Client: The target is the polyhydroxyalkanoate synthesis repressor PhaR from Paenibacillus: MSTTTKTKKLTATALNTLDAKNNKRKKIYVTEQHYEVQIHTFFRKSLIDNVNTNYLSIIDQLRQKTDVTDQLIKDTVGLYNTLLLKEFTDLPIPKKLDVEKLIKVTNMLLDNGIMEEVLTQFPEQELKKLEEQFRALQERMAAMVSELAITRSQQVAHESAHESV

The starting nanobody, numbered sequentially along its chain, is: DVQLVESGGGLVQPGGSLRLSCAASESISRYAYMAWYRQGPGEQRELVAVIGIFGTTDYADSVKGRFTISRDNAKNMVYLLMSNLRPEDTAVYYCNRLDKSPWGQGTQVTVSS

Predicted complex (target, then binder):
Amino acid sequence: MSTTTKTKKLTATALNTLDAKNNKRKKIYVTEQHYEVQIHTFFRKSLIDNVNTNYLSIIDQLRQKTDVTDQLIKDTVGLYNTLLLKEFTDLPIPKKLDVEKLIKVTNMLLDNGIMEEVLTQFPEQELKKLEEQFRALQERMAAMVSELAITRSQQVAHESAHESV
Amino acid sequence: DVQLVESGGGLVQPGGSLRLSCAASESISRYAYMAWYRQGPGEQRELVAVIGIFGTTDYADSVKGRFTISRDNAKNMVYLLMSNLRPEDTAVYYCNRLDKSPWGQGTQVTVSS
Repeated sequence: MSTTTKTKKLTATALNTLDAKNNKRKKIYVTEQHYEVQIHTFFRKSLIDNVNTNYLSIIDQLRQKTDVTDQLIKDTVGLYNTLLLKEFTDLPIPKKLDVEKLIKVTNMLLDNGIMEEVLTQFPEQELKKLEEQFRALQERMAAMVSELAITRSQQVAHESAHESV
Repeated sequence: DVQLVESGGGLVQPGGSLRLSCAASESISRYAYMAWYRQGPGEQRELVAVIGIFGTTDYADSVKGRFTISRDNAKNMVYLLMSNLRPEDTAVYYCNRLDKSPWGQGTQVTVSS
């Protein structure tokens, strides 16, 4: 029996060292190798949370527009891809959550084939983590809406019973 | 280039349901979008539903709450579950990578009493 690894105290230095292993990046080349892009190859849960939170905020703003067009439907879905790219690449995507600027850059990335070219370079394992977390968020939101509807119905029934007395 | 084959259409009564399928000739796991369109008699083709690479979806107002788009990357399939069908939903339905040529033949959905 060789020496067993002794349990260490989780110091701030040890935590930083442990966390630094998650800083996995690689360079890829796009548009016939004319441009380089740095991408993450490990998606931190906190950054996945940022993508999802930013998306919900942007979609709320987008849905305040009056006309539902084919372009609005495309933009709604395409903005998620752009927010993923914003968080996990060094692509020149605006830092501020400006819906119109984000839509403009989304279309530029699509029209030049860069969006699909970059998205295909992420490890499938990491893309699956994002997809699963987004699905879980959608399920929680659906459950919360259902609970609010049940609570309002119970509240109305309770208020009606008081009034009849 | 990818070939997309639509199926699952048919004749259905109002209030009925259908599930359309779209079979792709190659992997769809890396397509940024997959979509369903429809074209009614004498009308222009319109976007019905879109699903992104991560399962994000959106719908035309006319079908929201009644139709559900999904994708199964393992089977290279995209689906459109249509519920509570109305005569206005009568159309040829097409699967596509978001307005990219070429288009398939589509699948006819007819809703009549």

Consultant: All structures and binding outcomes here are computed predictions, not laboratory measurements.

Client: Gain, loss or no change from Phe54Pro in CDR2?

Consultant: A large predicted gain. Phenylalanine lies against the target's Tyr80, Leu84, Leu119, Leu127 and Leu130. Proline keeps Tyr80 and Leu130 and trades the rest for Glu131 and Phe134. The binder's Ala32 switches its backbone hydrogen bond from target Glu116 to Asn81, while binder Ser29 and Tyr33 gain bonds to target Glu124 and the Lys74 backbone, respectively. The compact ring may let both loops settle better. This variant becomes the working design.

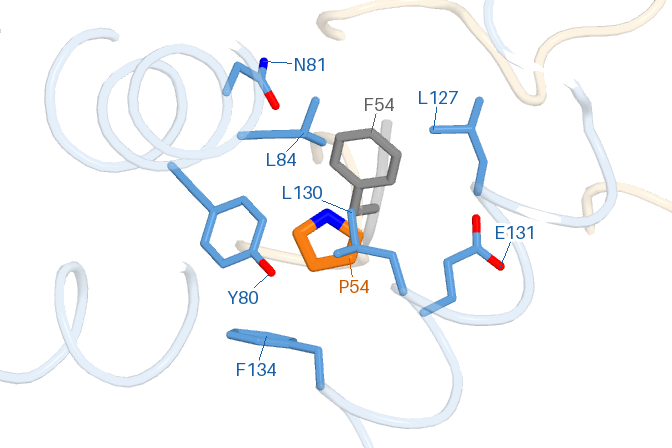
Phe54Pro, with the old side chain gray, the new one orange, and target residues including Tyr80, Leu130 and Phe134 blue. Here and below, any dashes link polar atoms that lie close in one sampled model; the text follows the consensus of the predictions, so the two can differ.

Client: If Gly55Asp were made in CDR2, would binding suffer?

Consultant: Yes, predicted binding would suffer badly. Glycine only grazes the target's Phe134, whereas aspartate puts a negative charge near target Glu131, so repulsion is a likely cause. The binder's Ala32 also loses its bond to target Asn81. Glycine stays.

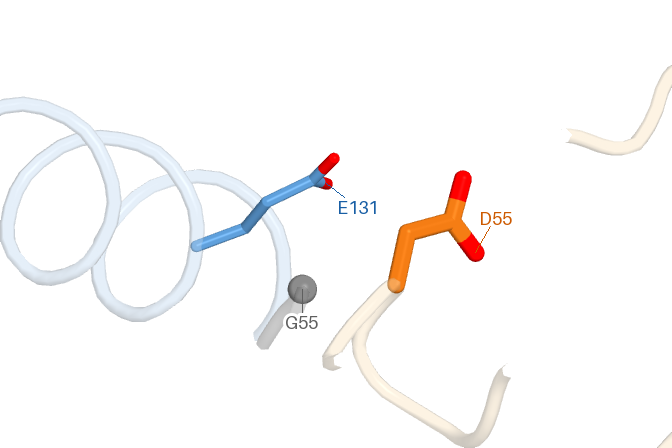
Gly55Asp beside the target's Glu131.

Client: Is Tyr33Thr in CDR1 neutral as far as binding goes?

Consultant: No, it's predicted to be detrimental. Tyrosine rests against the target's Val77, Gly78 and Leu110 and hydrogen-bonds to the backbone of Lys74 and Gly78. Threonine only brushes Val77 and Asn81, apparently too short to cover that surface. Tyrosine is kept.

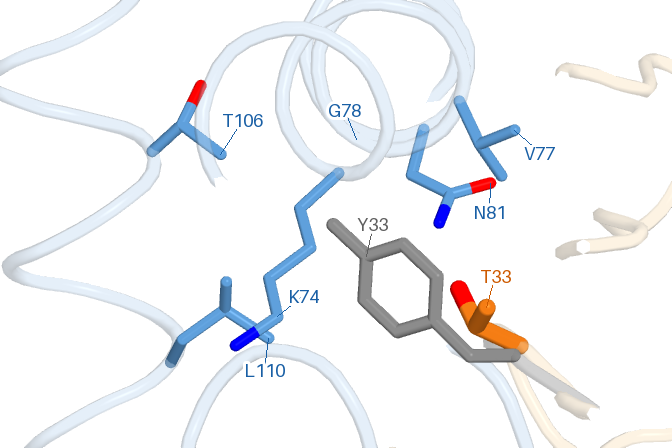
Tyr33Thr with the target's Lys74, Val77, Gly78 and Leu110.

Client: Does Thr57Glu in CDR2 bring a gain, a loss or no change?

Consultant: Essentially no change in modelled binding. Threonine skims the target's Arg63 and Val77, and glutamate skims Val77 and Gln138, which suggests a peripheral position. Elsewhere, binder Arg30 gains a salt bridge to target Glu124, and binder Pro54 loses contact with target Glu131. The edit is not carried forward.

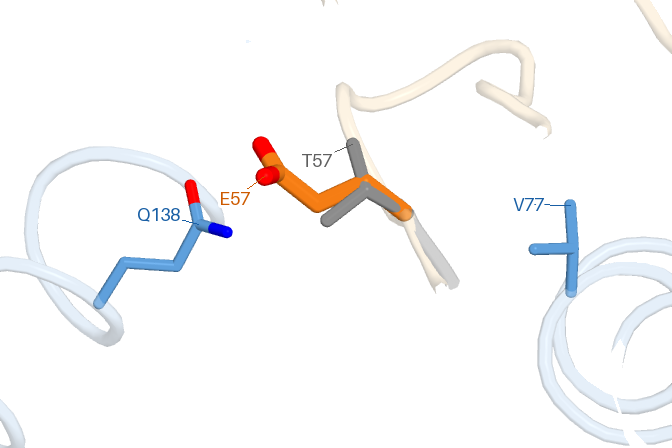
Thr57Glu with the target's Val77 and Gln138.

Client: Would binding suffer with Arg30Ile in CDR1?

Consultant: Yes, it's expected to suffer greatly. Arginine lies along the target's Leu119, Thr120 and Leu127 and hydrogen-bonds to the backbone of Thr120 and Phe122, at the end of a helix. Isoleucine's side chain cannot make such bonds, which may explain the loss, but the variant's placement is too uncertain to describe its contacts. Arginine stays.

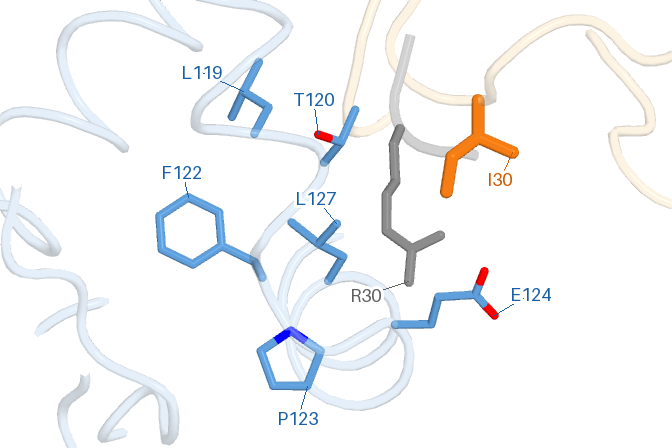
Arg30Ile with the target's Thr120, Phe122 and Glu124.

Client: Is Arg97Phe in CDR3 a neutral edit?

Consultant: No, the prediction is weaker binding. Arginine forms a salt bridge with the target's Glu116, while phenylalanine finds no consistent contact. An uncharged ring presumably offers this acidic spot little, so the working design keeps arginine.

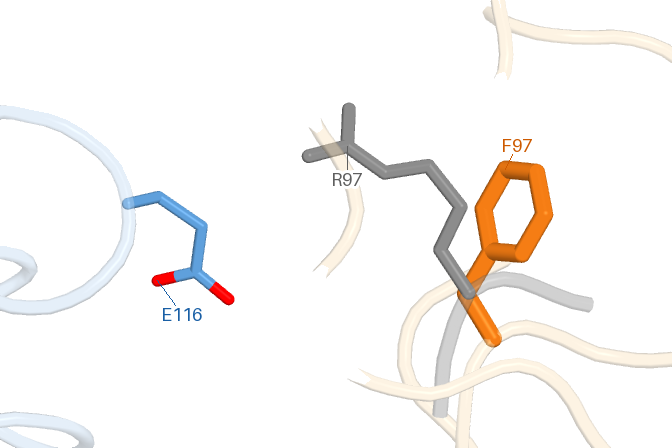
Arg97Phe with the target's Glu116.

Client: Gain, loss or no change from Thr56Lys in CDR2?

Consultant: A large computed loss. Threonine nestles among the target's Tyr55, Tyr80 and Phe134, and lysine loses Tyr55. The binder's Ile53 gains a backbone bond to target Asn81, but binder Ala32, Tyr33 and Asp58 lose their bonds to target Asn81, Lys74 and Thr76, respectively. A long, charged side chain seems to fit this aromatic patch poorly. Threonine remains.

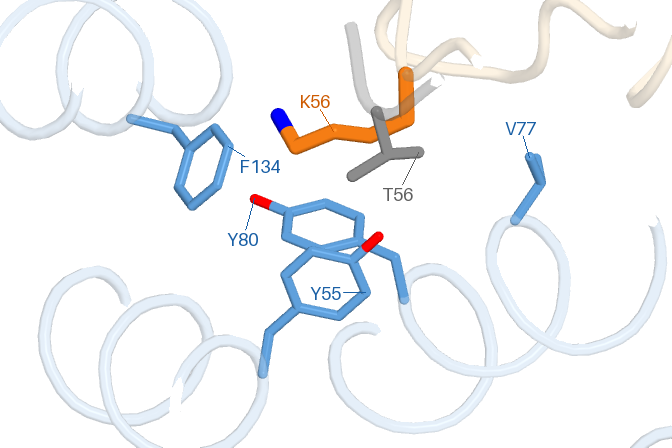
Thr56Lys with the target's Tyr55, Tyr80 and Phe134.

Client: If Ala32Val were made in CDR1, would binding suffer?

Consultant: Yes, modelled binding would suffer. Alanine bonds through its backbone to the target's Asn81. Valine gives that up and leans on target Met115, Glu116 and Leu119, while binder Ser29 and Tyr33 lose their bonds to target Glu124 and Lys74. The extra bulk probably nudges the loop out of place. Valine is set aside.

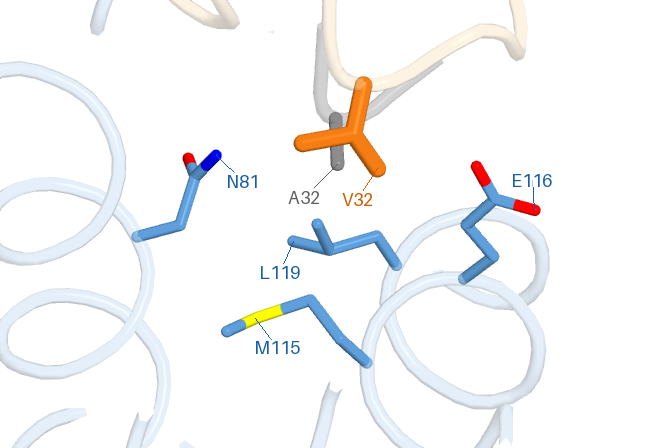
Ala32Val with the target's Asn81, Met115, Glu116 and Leu119.

Client: Is Pro54Tyr in CDR2 neutral for binding?

Consultant: No, it's predicted to be strongly detrimental. Tyrosine leaves proline's partners on the target, Tyr80, Leu130, Glu131 and Phe134, for Leu84, Leu119 and Leu127. The CDR1 hydrogen bonds that came with proline vanish, and binder Ala32 returns to target Glu116. This resembles the original phenylalanine, suggesting that a large aromatic ring here imposes a less favorable seating. Proline stays.

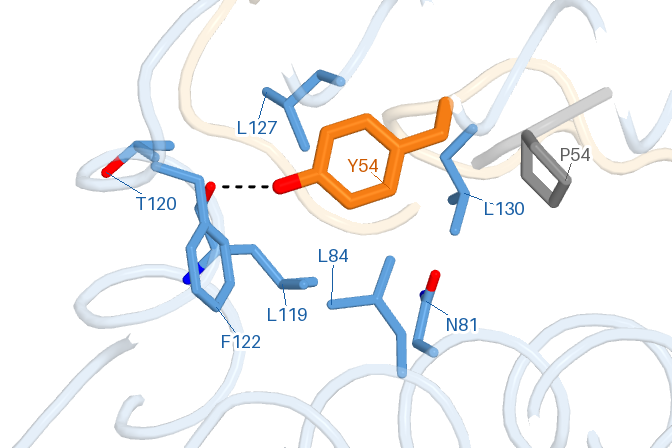
Pro54Tyr with the target's Leu84, Leu119 and Leu127.

Client: What about Tyr59Pro in CDR2: gain, loss or no change?

Consultant: A large loss in predicted binding. Tyrosine only grazes the target's Val68 and Ile73, and proline still grazes Ile73, so the contacts don't explain it. Proline restricts the backbone and lacks an amide hydrogen, which might disturb the nanobody's own structure here. Tyrosine is retained.

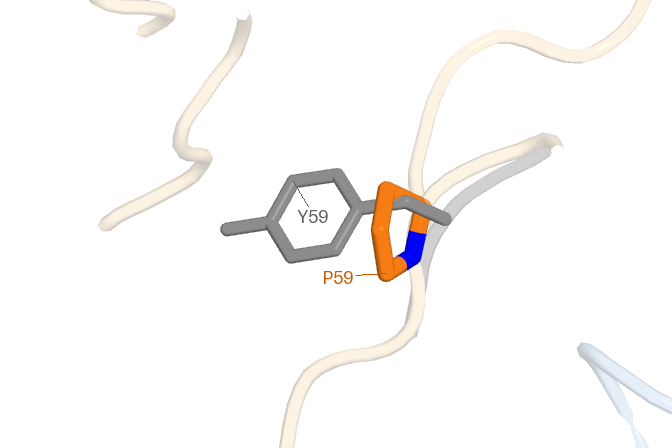
Tyr59Pro, with no target residue near enough to be drawn.

Client: Would binding suffer with Tyr33Arg in CDR1?

Consultant: Yes, computed binding falls sharply. Arginine keeps the bond to the target's Lys74 backbone and the contact with Val77, but loses Gly78 and Leu110. A new salt bridge from binder Asp99 to target Lys74 does not compensate. With threonine also faring worse, the site appears to prefer tyrosine's broad ring, which stays.

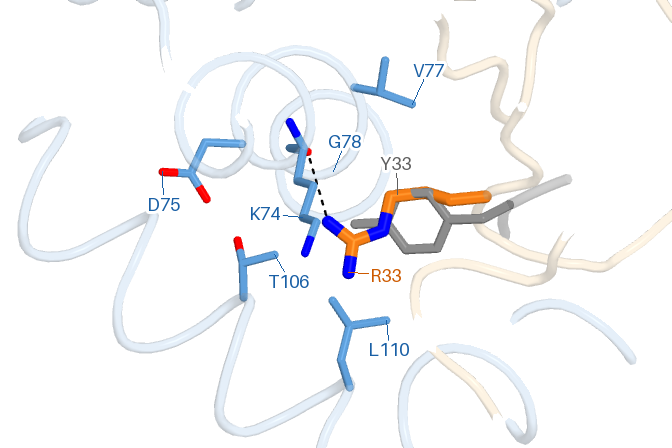
Tyr33Arg with the target's Lys74, Val77, Gly78 and Leu110.

Client: Is Ala32Gly in CDR1 a neutral edit?

Consultant: No, it's predicted to be beneficial. Glycine keeps the backbone bond to the target's Asn81. Target Glu124 gains a hydrogen bond from binder Ser27, plus packing and a salt bridge from binder Arg30, although binder Tyr33 loses its bond to target Lys74. Glycine beats alanine, which beats valine, so less bulk plausibly helps the loop settle. This variant becomes the working design, with Pro54 retained.

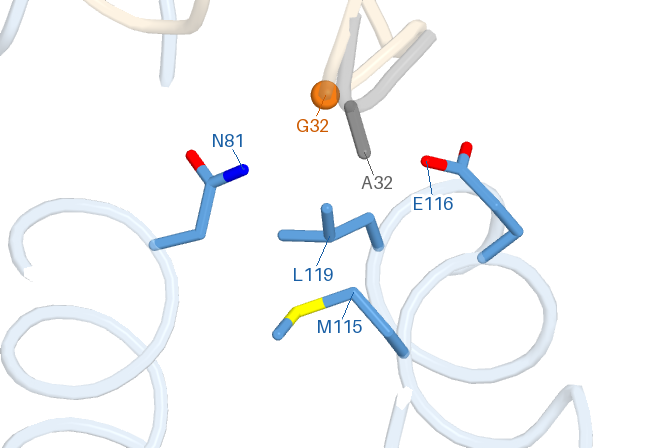
Ala32Gly with the target's Asn81, Met115, Glu116 and Leu119.

Client: Gain, loss or no change from Ile53Phe in CDR2?

Consultant: A predicted loss. Isoleucine rests on the target's Leu127. Phenylalanine adds Leu84, Leu130, Glu131 and a backbone bond to Asn81, and binder Tyr31 picks up target Leu119 and Thr120. However, binder Ser27 and Ser29 release target Glu124, with Ser29 bonding to target Glu116 instead. That rearrangement may cost more than the added packing returns. Isoleucine stays.

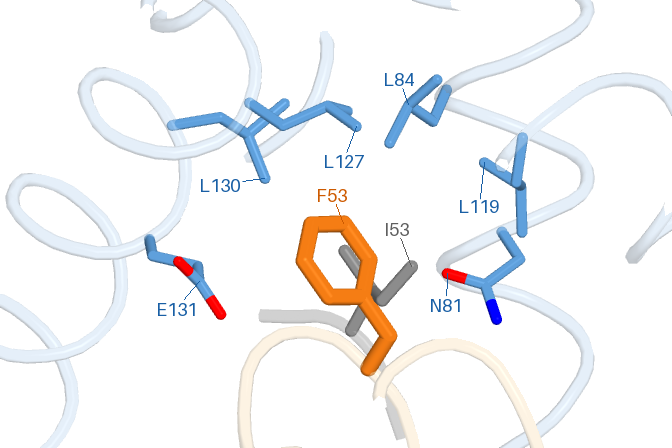
Ile53Phe with the target's Leu84, Leu127, Leu130 and Glu131.

Client: If Ser27His were made in CDR1, would binding suffer?

Consultant: Yes, it's expected to weaken. Serine hydrogen-bonds to the target's Glu124, which histidine merely brushes. The small hydroxyl probably meets that carboxylate more readily than a ring can. Serine is kept.

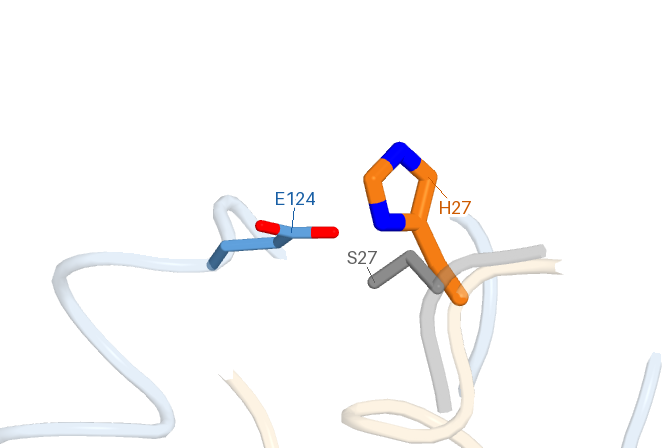
Ser27His with the target's Glu124.

Client: Is Ile51Arg in CDR2 neutral as far as binding goes?

Consultant: No, it's highly detrimental in the prediction. Either residue makes only glancing contact with the target's Val77. Binder Leu47 gains a backbone bond to target Asp70, and binder Ser29 loses its packing against target Glu124, but these shifts hardly explain the drop. Arginine might disrupt the nanobody's internal packing. The working design is unchanged.

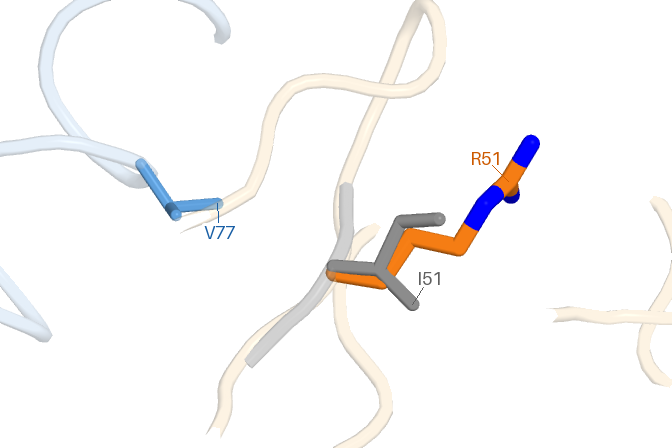
Ile51Arg with the target's Val77.

Client: Which design is best overall?

Consultant: The one carrying Phe54Pro and Ala32Gly, which is predicted to bind far better than the start and has a confidently modelled interface: DVQLVESGGGLVQPGGSLRLSCAASESISRYGYMAWYRQGPGEQRELVAVIGIPGTTDYADSVKGRFTISRDNAKNMVYLLMSNLRPEDTAVYYCNRLDKSPWGQGTQVTVSS

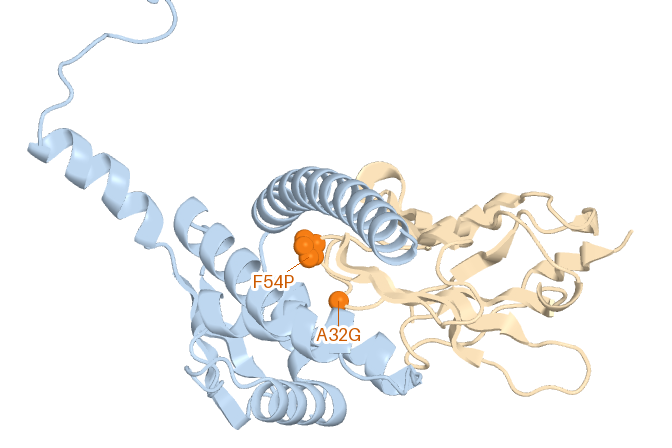
The whole final complex, with the target pale blue, the binder pale orange, and the Ala32Gly and Phe54Pro positions as orange spheres.

Client: What does this target want from a binder?

Consultant: In CDR1, the predictions favor Ser27, Ser29 and Arg30 gathered around the target's Glu124, glycine at 32 with its backbone bonded to target Asn81, and tyrosine at 33 covering target Val77, Gly78 and Leu110. In CDR2, they favor compact, uncharged residues, Ile53, Pro54, Gly55 and Thr56, by the hydrophobic surface around target Tyr80, Leu127 and Phe134. In CDR3, they favor a positive Arg97 opposite target Glu116.

The binder's Leu47, Val50, Asp58, Asp61 and Leu98 also contact the target between Val68 and Val77, and binder Asn73 bonds to target Glu131, though no variant tests these positions.

The predictions disfavor added bulk at binder positions 27 and 32, aromatic rings at 53, 54 and 97, an acid at 55, long positive side chains at 33, 51 and 56, and proline at 59, as well as shortening Arg30 or Tyr33. Extra contact at one position appears worth little when it costs the loops their hydrogen bonds to the target's Asn81 or Glu124.